User: What surface does the binder cover on this Mur ligase C-terminal domain-containing protein from a Deltaproteobacteria bacterium?

Target: MAAVLAATYMGAKPEAIQKTIDNFKPLPHRLELAHHWRGIRFYNDSKATNVDSVVRSLETFSAPIILLAGGRDKEGSYDPLTALVRQGVKMLVLMGEARFRLAKALGNLTCTVVVDDMEAAVPVALGAAAPGDVVLLSPACSSFDHYENYKARGDHFRSLVHKLTAMEVIDETTTCPWISAGRNKRKLNAHN

Starting binder: SEELIPLIRLFLKIVKYMQDRYKKKPKKKKDKKDQKKVEKRFQRNMKILFIVFKKRFKKILEKD

Predicted complex (target, then binder):
């Protein structure tokens, strides 16, 4: 709100302000749309190092959520997540030093998988996600167990998501579109 | 069948990625206890991955 009002007072045209809002991209690591693949949205919310931030992030989505959470515990209760996890989280993927404490607090609320780190968590999320689902990294923990900072954690998440999904898209310029929609192995039936 | 082949390819790609990363981890010489912990962690992660994908494969096959 304040930024919109300030731009108006500096003489920016209303159409330019609206176009800027329409094209606004989230700040890195704060509910950043990191990837969209096969109807699955991947959000990087690595900056959410406390429970209150995760609560706000979970409230953003109405789609089923696969939540990646964990890291180094910052003390405090995970109880504020209970209702949102029960209602909206299709699967908890718990990682890092706090993974067992998180499982004790939240693991009875939904399908829960405990893994060691991000390199195990992202593959699990990819296997579980269906079209329409949201894969959300919103850790509720500091990143200092495995990372120098939350930005490195968010970059690792984004890098893994892109790396593991990129080889699913074999060069589309060499594949007939109508065959790709129906059958991936029927290259001999393609006509350009 | 449209969901099955892409899911199989994703699974195999993930398995290869995790195996390759396991092979490339720096090995701490002289400490077999640390090496055994790394191997156990890798095997457990692979088992979890198989369970998740097997459940997904089963769900797809039940639609057919």
């Amino acid at each position: 709100m304040a930024a919109v009002l300030a731009a108006t007072y500096m003489g920016a045209k209303p159409e330019a302000i609206q176009k800027t809002i329409d094209n606004f991209k989230p700040l890195p690591h704060r509910l950043e749309l990191a990837h969209h693949w096969r109807g699955i949205r991947f959000y990087n919310d690595s900056k959410a190092t406390n429970v209150d931030s995760v609560v706000r992030s979970l409230e953003t989505f109405s789609a089923p959520i696969i939540l990646l959470a964990g890291g180094r515990d910052k003390e405090g209760s995970y109880d504020p997540l209970t209702a949102l996890v029960r209602q909206g989280v299709k699967m908890l993927v718990l990682m890092g030093e706090a993974r067992f404490r998180l499982a004790k607090a939240l693991g009875n609320l939904t399908c829960t998988v405990v893994v060691d780190d991000m390199e195990a968590a992202v593959p699990v999320a990819l296997g579980a996600a269906a079209p329409g689902d949201v894969v959300l990294l919103s850790p509720a923990c500091s990143s200092f167990d495995h990372y120098e900072n939350y930005k490195a954690r968010g970059d690792h998440f984004r890098s893994l998501v892109h790396k593991l999904t990129a080889m699913e898209v074999i060069d589309e310029t060499t594949t007939c579109p109508w065959i790709s929609a129906g059958r991936n192995k029927r290259k001999l039936n393609a006509h350009n | 069948s449209e969901e099955l082949i892409p899911l199989i390819r994703l699974f195999l790609k993930i398995v290869k990625y995790m195996q390759d990363r396991y092979k490339k981890k720096p090995k701490k010489k002289k400490d077999k206890k640390d090496q055994k912990k790394v191997e156990k962690r890798f095997q457990r992660n692979m088992k979890i991955l198989f369970i998740v994908f097997k459940k997904r494969f089963k769900k797809i096959l039940e639609k057919d």

Reply: The minibinder lays two helices over a largely nonpolar patch that includes the target's P123, L126 and G127. Around it lie W37, the helix carrying L164, and the acidic D116 and E119. All structures and outcomes here are computed, so every binding effect is a prediction.

User: What does I48A do in the binder's second helix?

Reply: Predicted affinity rises, making this mutant the incumbent. Isoleucine rests against the target's V115, which alanine only grazes. Meanwhile, binder N45 gains a hydrogen bond to the backbone of target D116, and binder M18 reaches A120. The smaller side chain may let the helix settle better.

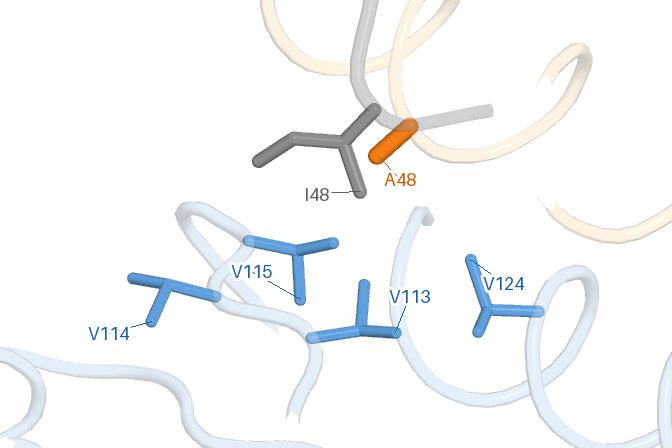
Binder mutation I48A beside target V113, V114, V115 and V124, with the old side chain gray, the new one orange and target residues blue. Each close-up shows one of several predicted models, with close polar atoms joined by dashes; some don't hold up in repeat predictions, and the text doesn't count them.

User: With A48 in place, what about M18S+R41Y?

Reply: It comes out far behind in the prediction. Serine gives up methionine's packing on target A120 and P123. Tyrosine cannot keep arginine's salt bridges to D116 and D117, and meets F100, A103 and V114 in a different binding pose. Either mutation could be responsible.

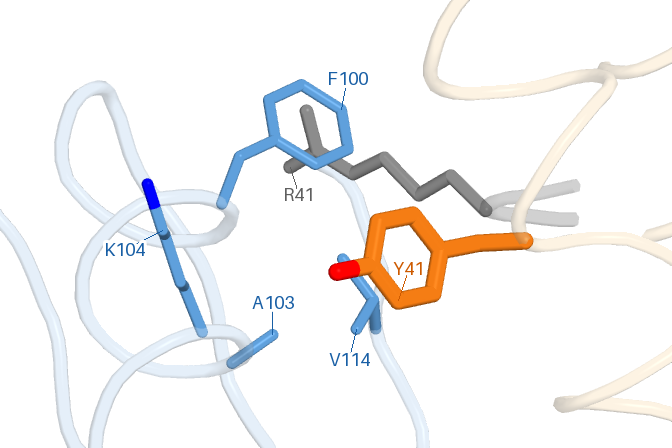
R41Y near target F100, A103 and V114, with the old binder laid onto the new pose.

User: And R9N, in the first helix?

Reply: The predicted effect is neutral, so the incumbent stays. Arginine has no lasting contact to lose, and asparagine only brushes the target's E168.

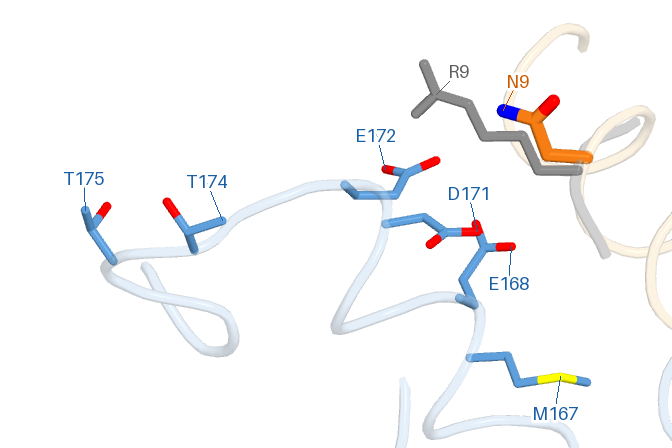
R9N with target M167, E168 and D171.

User: How does R9Q+L49P fare?

Reply: The calculation disfavors it. Glutamine hardly reaches target I170. Proline keeps leucine's contacts with P123 and V124, but binder M18 and R41 lose packing. Proline may distort the helix, though this pair doesn't isolate its effect.

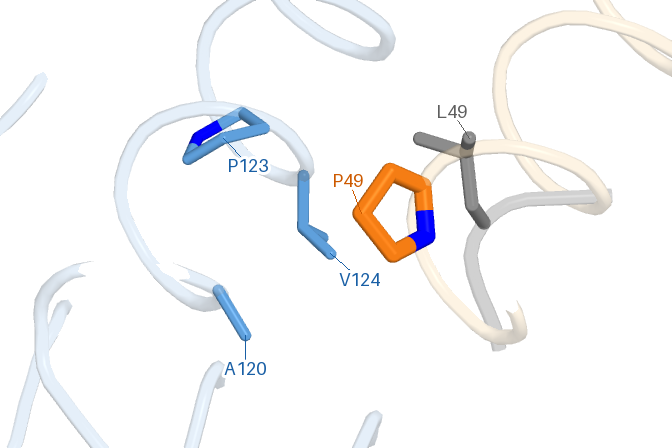
L49P beside target A120, P123 and V124.

User: What happens with I5R?

Reply: Predicted affinity is about level. Neither side chain holds a contact with the target, which probably explains why adding a charge matters so little.

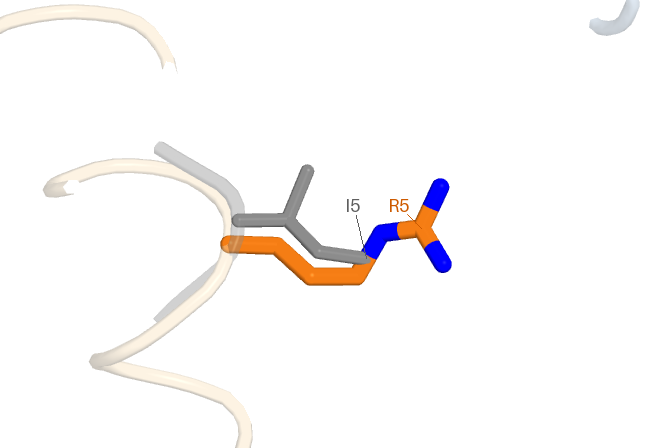
I5R, with no target residue close enough to draw.

User: What about M18E+K55E?

Reply: By the model, it is much less likely to bind. Glutamate at 18 replaces nonpolar packing on target A120 and P123 with a negative charge near E119, plausibly a poor match. Position 55 loses only a faint touch on C111, and binder N45 lets go of D116. The mutations' shares can't be separated.

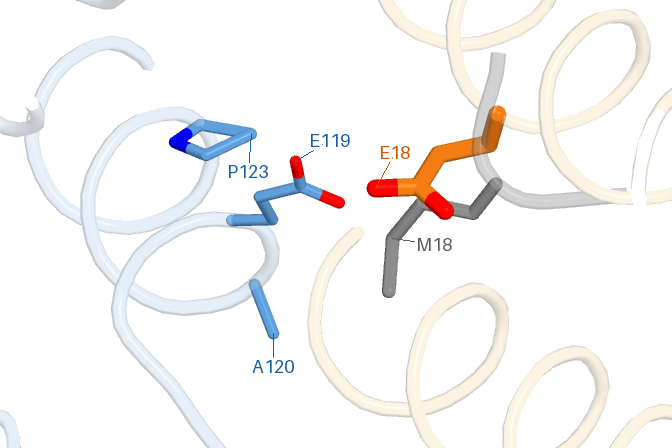
M18E near target E119, A120 and P123.

User: And L10I+R41G?

Reply: Predicted affinity falls sharply. Isoleucine keeps the target's W37 but misses L126, while glycine removes the salt bridges to D116 and D117. Both helices lose contacts, so neither mutation alone can be blamed.

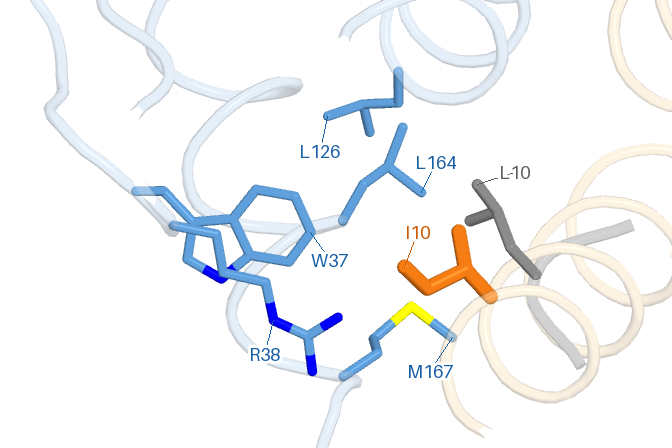
L10I with target W37, L126 and L164.

User: What does N45G do?

Reply: The predicted effect is negative. Asparagine packs against target D116 and A120 and hydrogen-bonds to the D116 backbone; glycine is left just skimming A120. The lost bond and glycine's weak helix preference could both contribute.

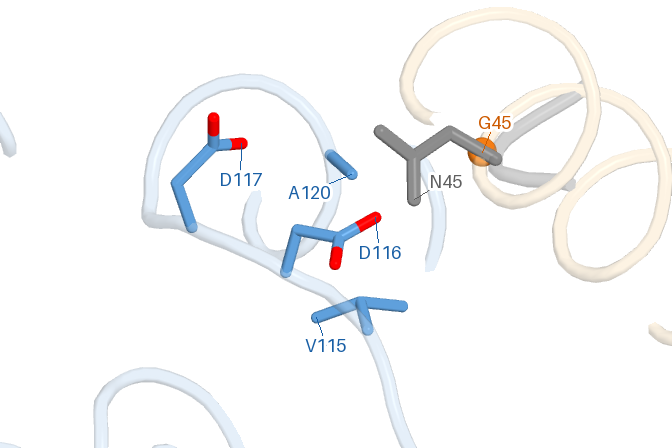
N45G beside target D116 and A120.

User: How about F53L?

Reply: It comes out behind in the prediction. Leucine still lies on the target's G127, but the binder shifts, and its Y17, L49 and V52 lose contacts. Glycine leaves a flat spot that an aromatic ring may cover better.

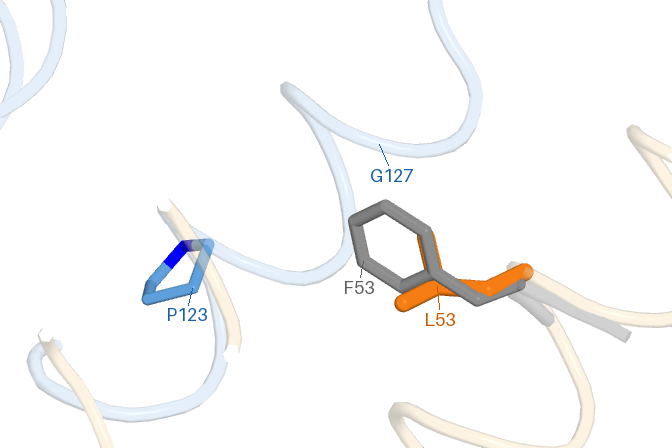
F53L with target P123 and G127.

User: What of N45L+K55R?

Reply: This mutant is less likely to bind, by the model. Leucine keeps target A120 but cannot make asparagine's hydrogen bond to D116, and the pose shifts. Arginine, like lysine, scarcely meets C111. That suggests position 45 as the cause, without proving it.

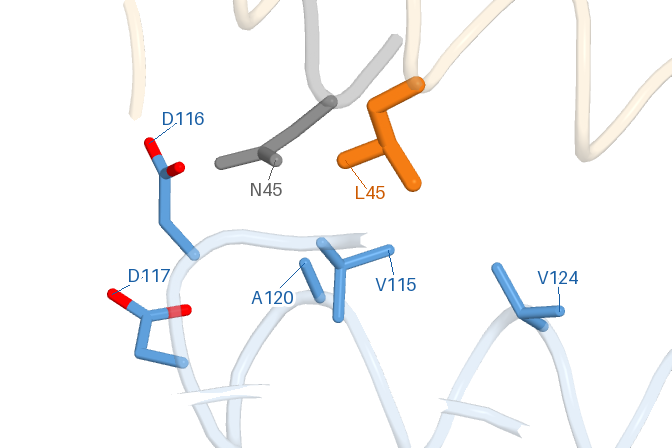
N45L near target D116, D117 and A120.

User: And R56I?

Reply: The calculation strongly disfavors it. Arginine donates hydrogen bonds to the backbone of target G127 and A129, where a helix ends. Isoleucine's side chain cannot, and the model finds no reliable placement for the binder, suggesting that those bonds anchor it.

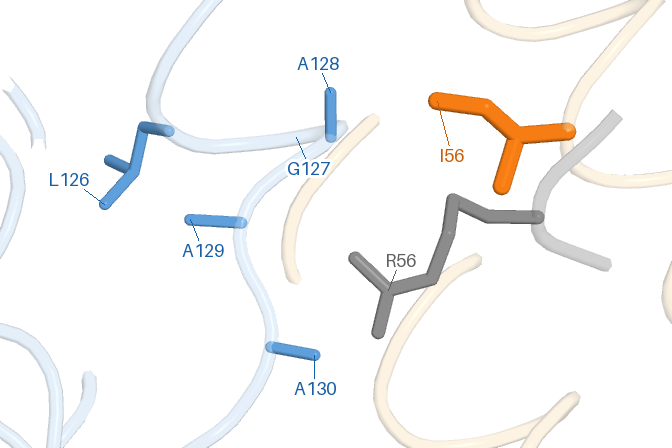
R56I with target G127, A128 and A129.

User: What does R9M give?

Reply: Predicted affinity hardly moves, and the incumbent stands. Methionine adds packing on the target's I170, which arginine lacks, but this peripheral contact brings no evident gain.

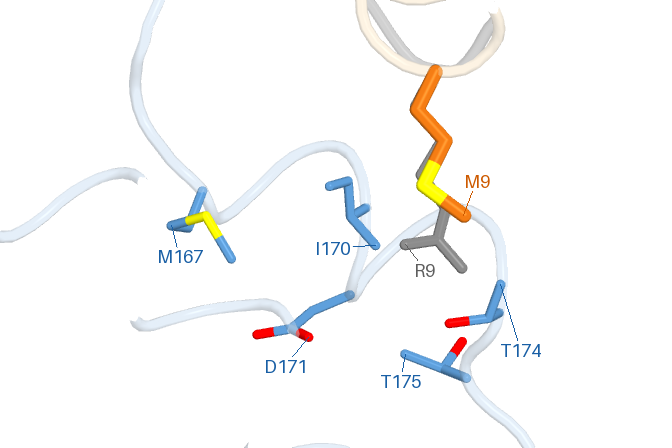
R9M near target M167 and I170.

User: What about K13Q?

Reply: Predicted affinity falls. Lysine hydrogen-bonds to the backbone of target A166, whereas glutamine bonds to and packs against M167. Lysine's reach or positive charge may suit the end of this target helix better.

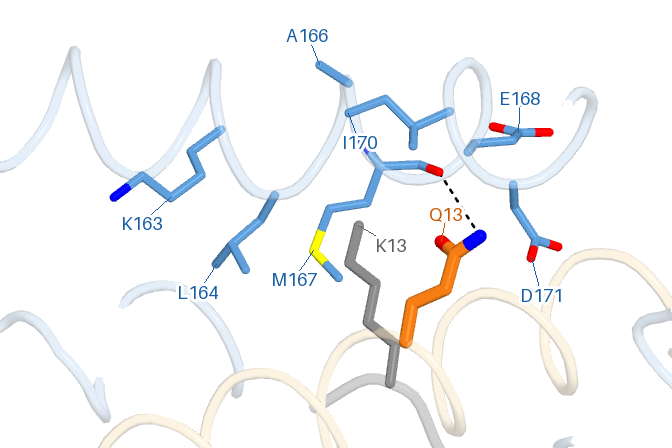
K13Q beside target L164, A166 and M167.

User: And K13E?

Reply: The predicted effect is negative here too. Glutamate packs on target M167, as binder Y17 now does, but the A166 bond is gone. Both replacements lose that bond and the positive charge, so either could matter.

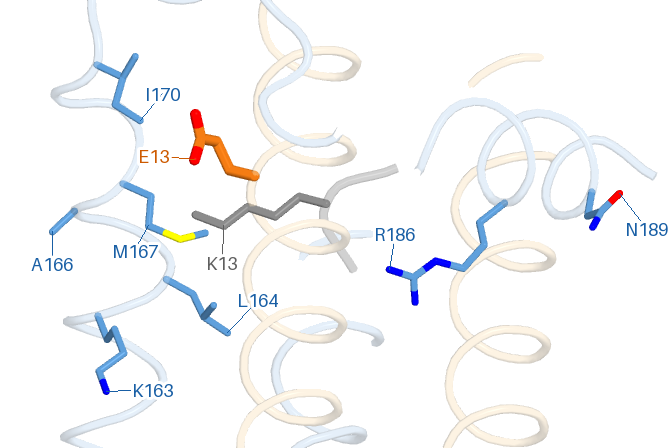
K13E with target K163, A166 and M167.

User: How does N45Y fare?

Reply: It lands far behind in the prediction. Tyrosine retains the bond to the target's D116 backbone and adds another to D116, plus packing on V115. Those contacts don't explain the drop. Binder M18 loses A120 and P123, so the bulky ring may disturb the surrounding fit.

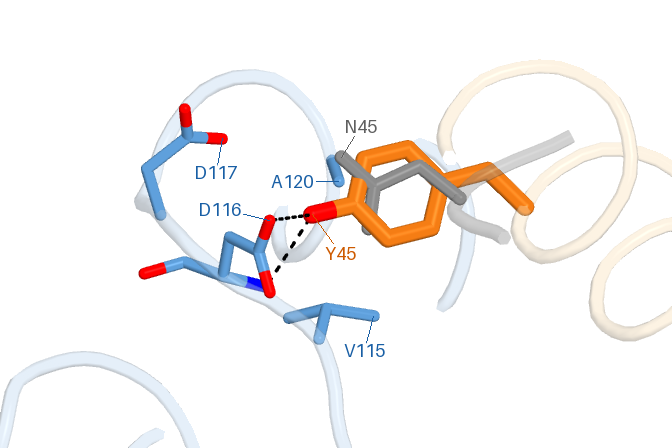
N45Y among target V115, D116 and A120.

User: What happens with L10M?

Reply: Predicted affinity drops steeply. Leucine spans the target's W37 and L126, while methionine holds only W37. Both are nonpolar, so leucine's branched shape seems to be what fits.

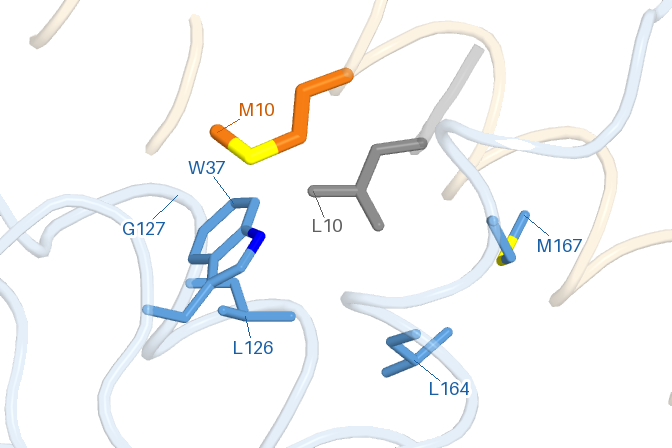
L10M with target W37 and L126.

User: And I14V?

Reply: The prediction is essentially a tie, leaving the incumbent in place. The shorter valine keeps target P123 and gives up L126, a contact that appears dispensable from this position.

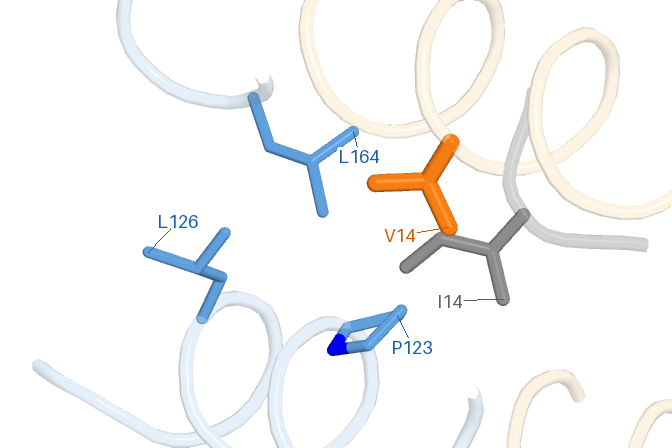
I14V near target P123, L126 and L164.

User: What about L49I+K54G?

Reply: The calculation favors it, and it becomes the incumbent. Isoleucine stays on target P123 but leaves V124, and position 54 has no stable contact before or after. Binder M18 and R21 also lose some packing. The contacts don't explain the gain, and neither mutation can be credited alone.

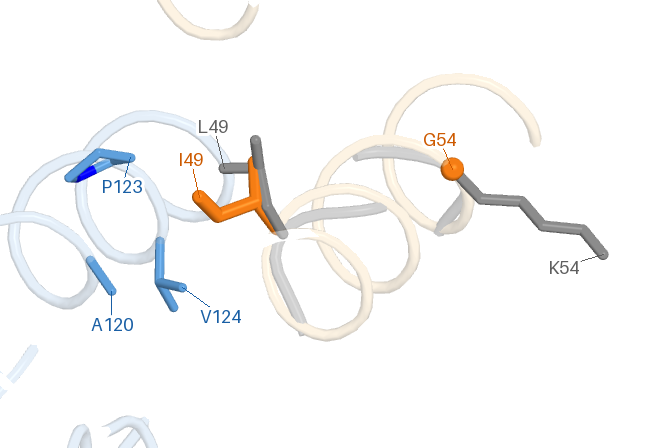
L49I+K54G, with target A120, P123 and V124.

User: Which design is best overall, and what does this target want?

Reply: The best carries I48A+L49I+K54G. It comes out far ahead of the start in the prediction, with a confidently modeled interface.

Final binder: SEELIPLIRLFLKIVKYMQDRYKKKPKKKKDKKDQKKVEKRFQRNMKAIFIVFGKRFKKILEKD

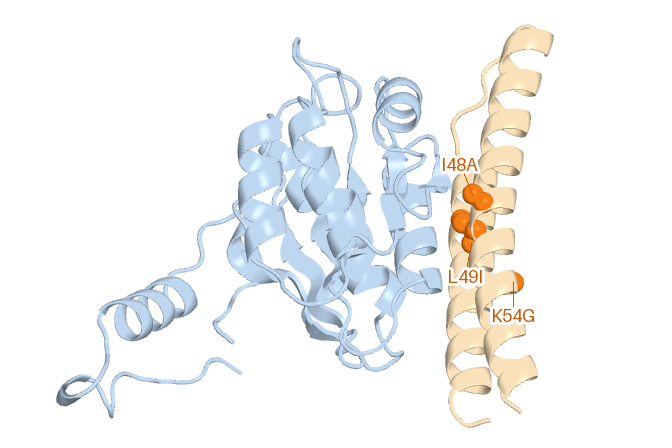
The final complex, with the target pale blue, the binder pale orange and side chains that differ from the start as orange spheres.

The predictions favor a closely fitted nonpolar center: binder L10 across target W37 and L126, an aromatic F53 on G127, and a small alanine at 48. Binder I14 and I49 cover P123, with valine tolerated at 14. Binder Y17 packs on target L160, K163 and L164, and V52 on G127 and A128, though neither is varied here.

Around that center, they favor side chains that hydrogen-bond to the target's backbone: R56 to G127 and A129, K13 to A166, and a compact N45 to D116. Binder R21 and R44 form salt bridges with target E119 and D116. Keeping M18 and R41 looks prudent, although the evidence comes only from double mutants. Positions 5 and 9 appear permissive.

The calculations argue against losing those backbone bonds, reshaping L10, shrinking F53, placing a bulky ring at 45 and, less certainly, putting proline at 49. Extra contacts alone do not ensure higher predicted affinity.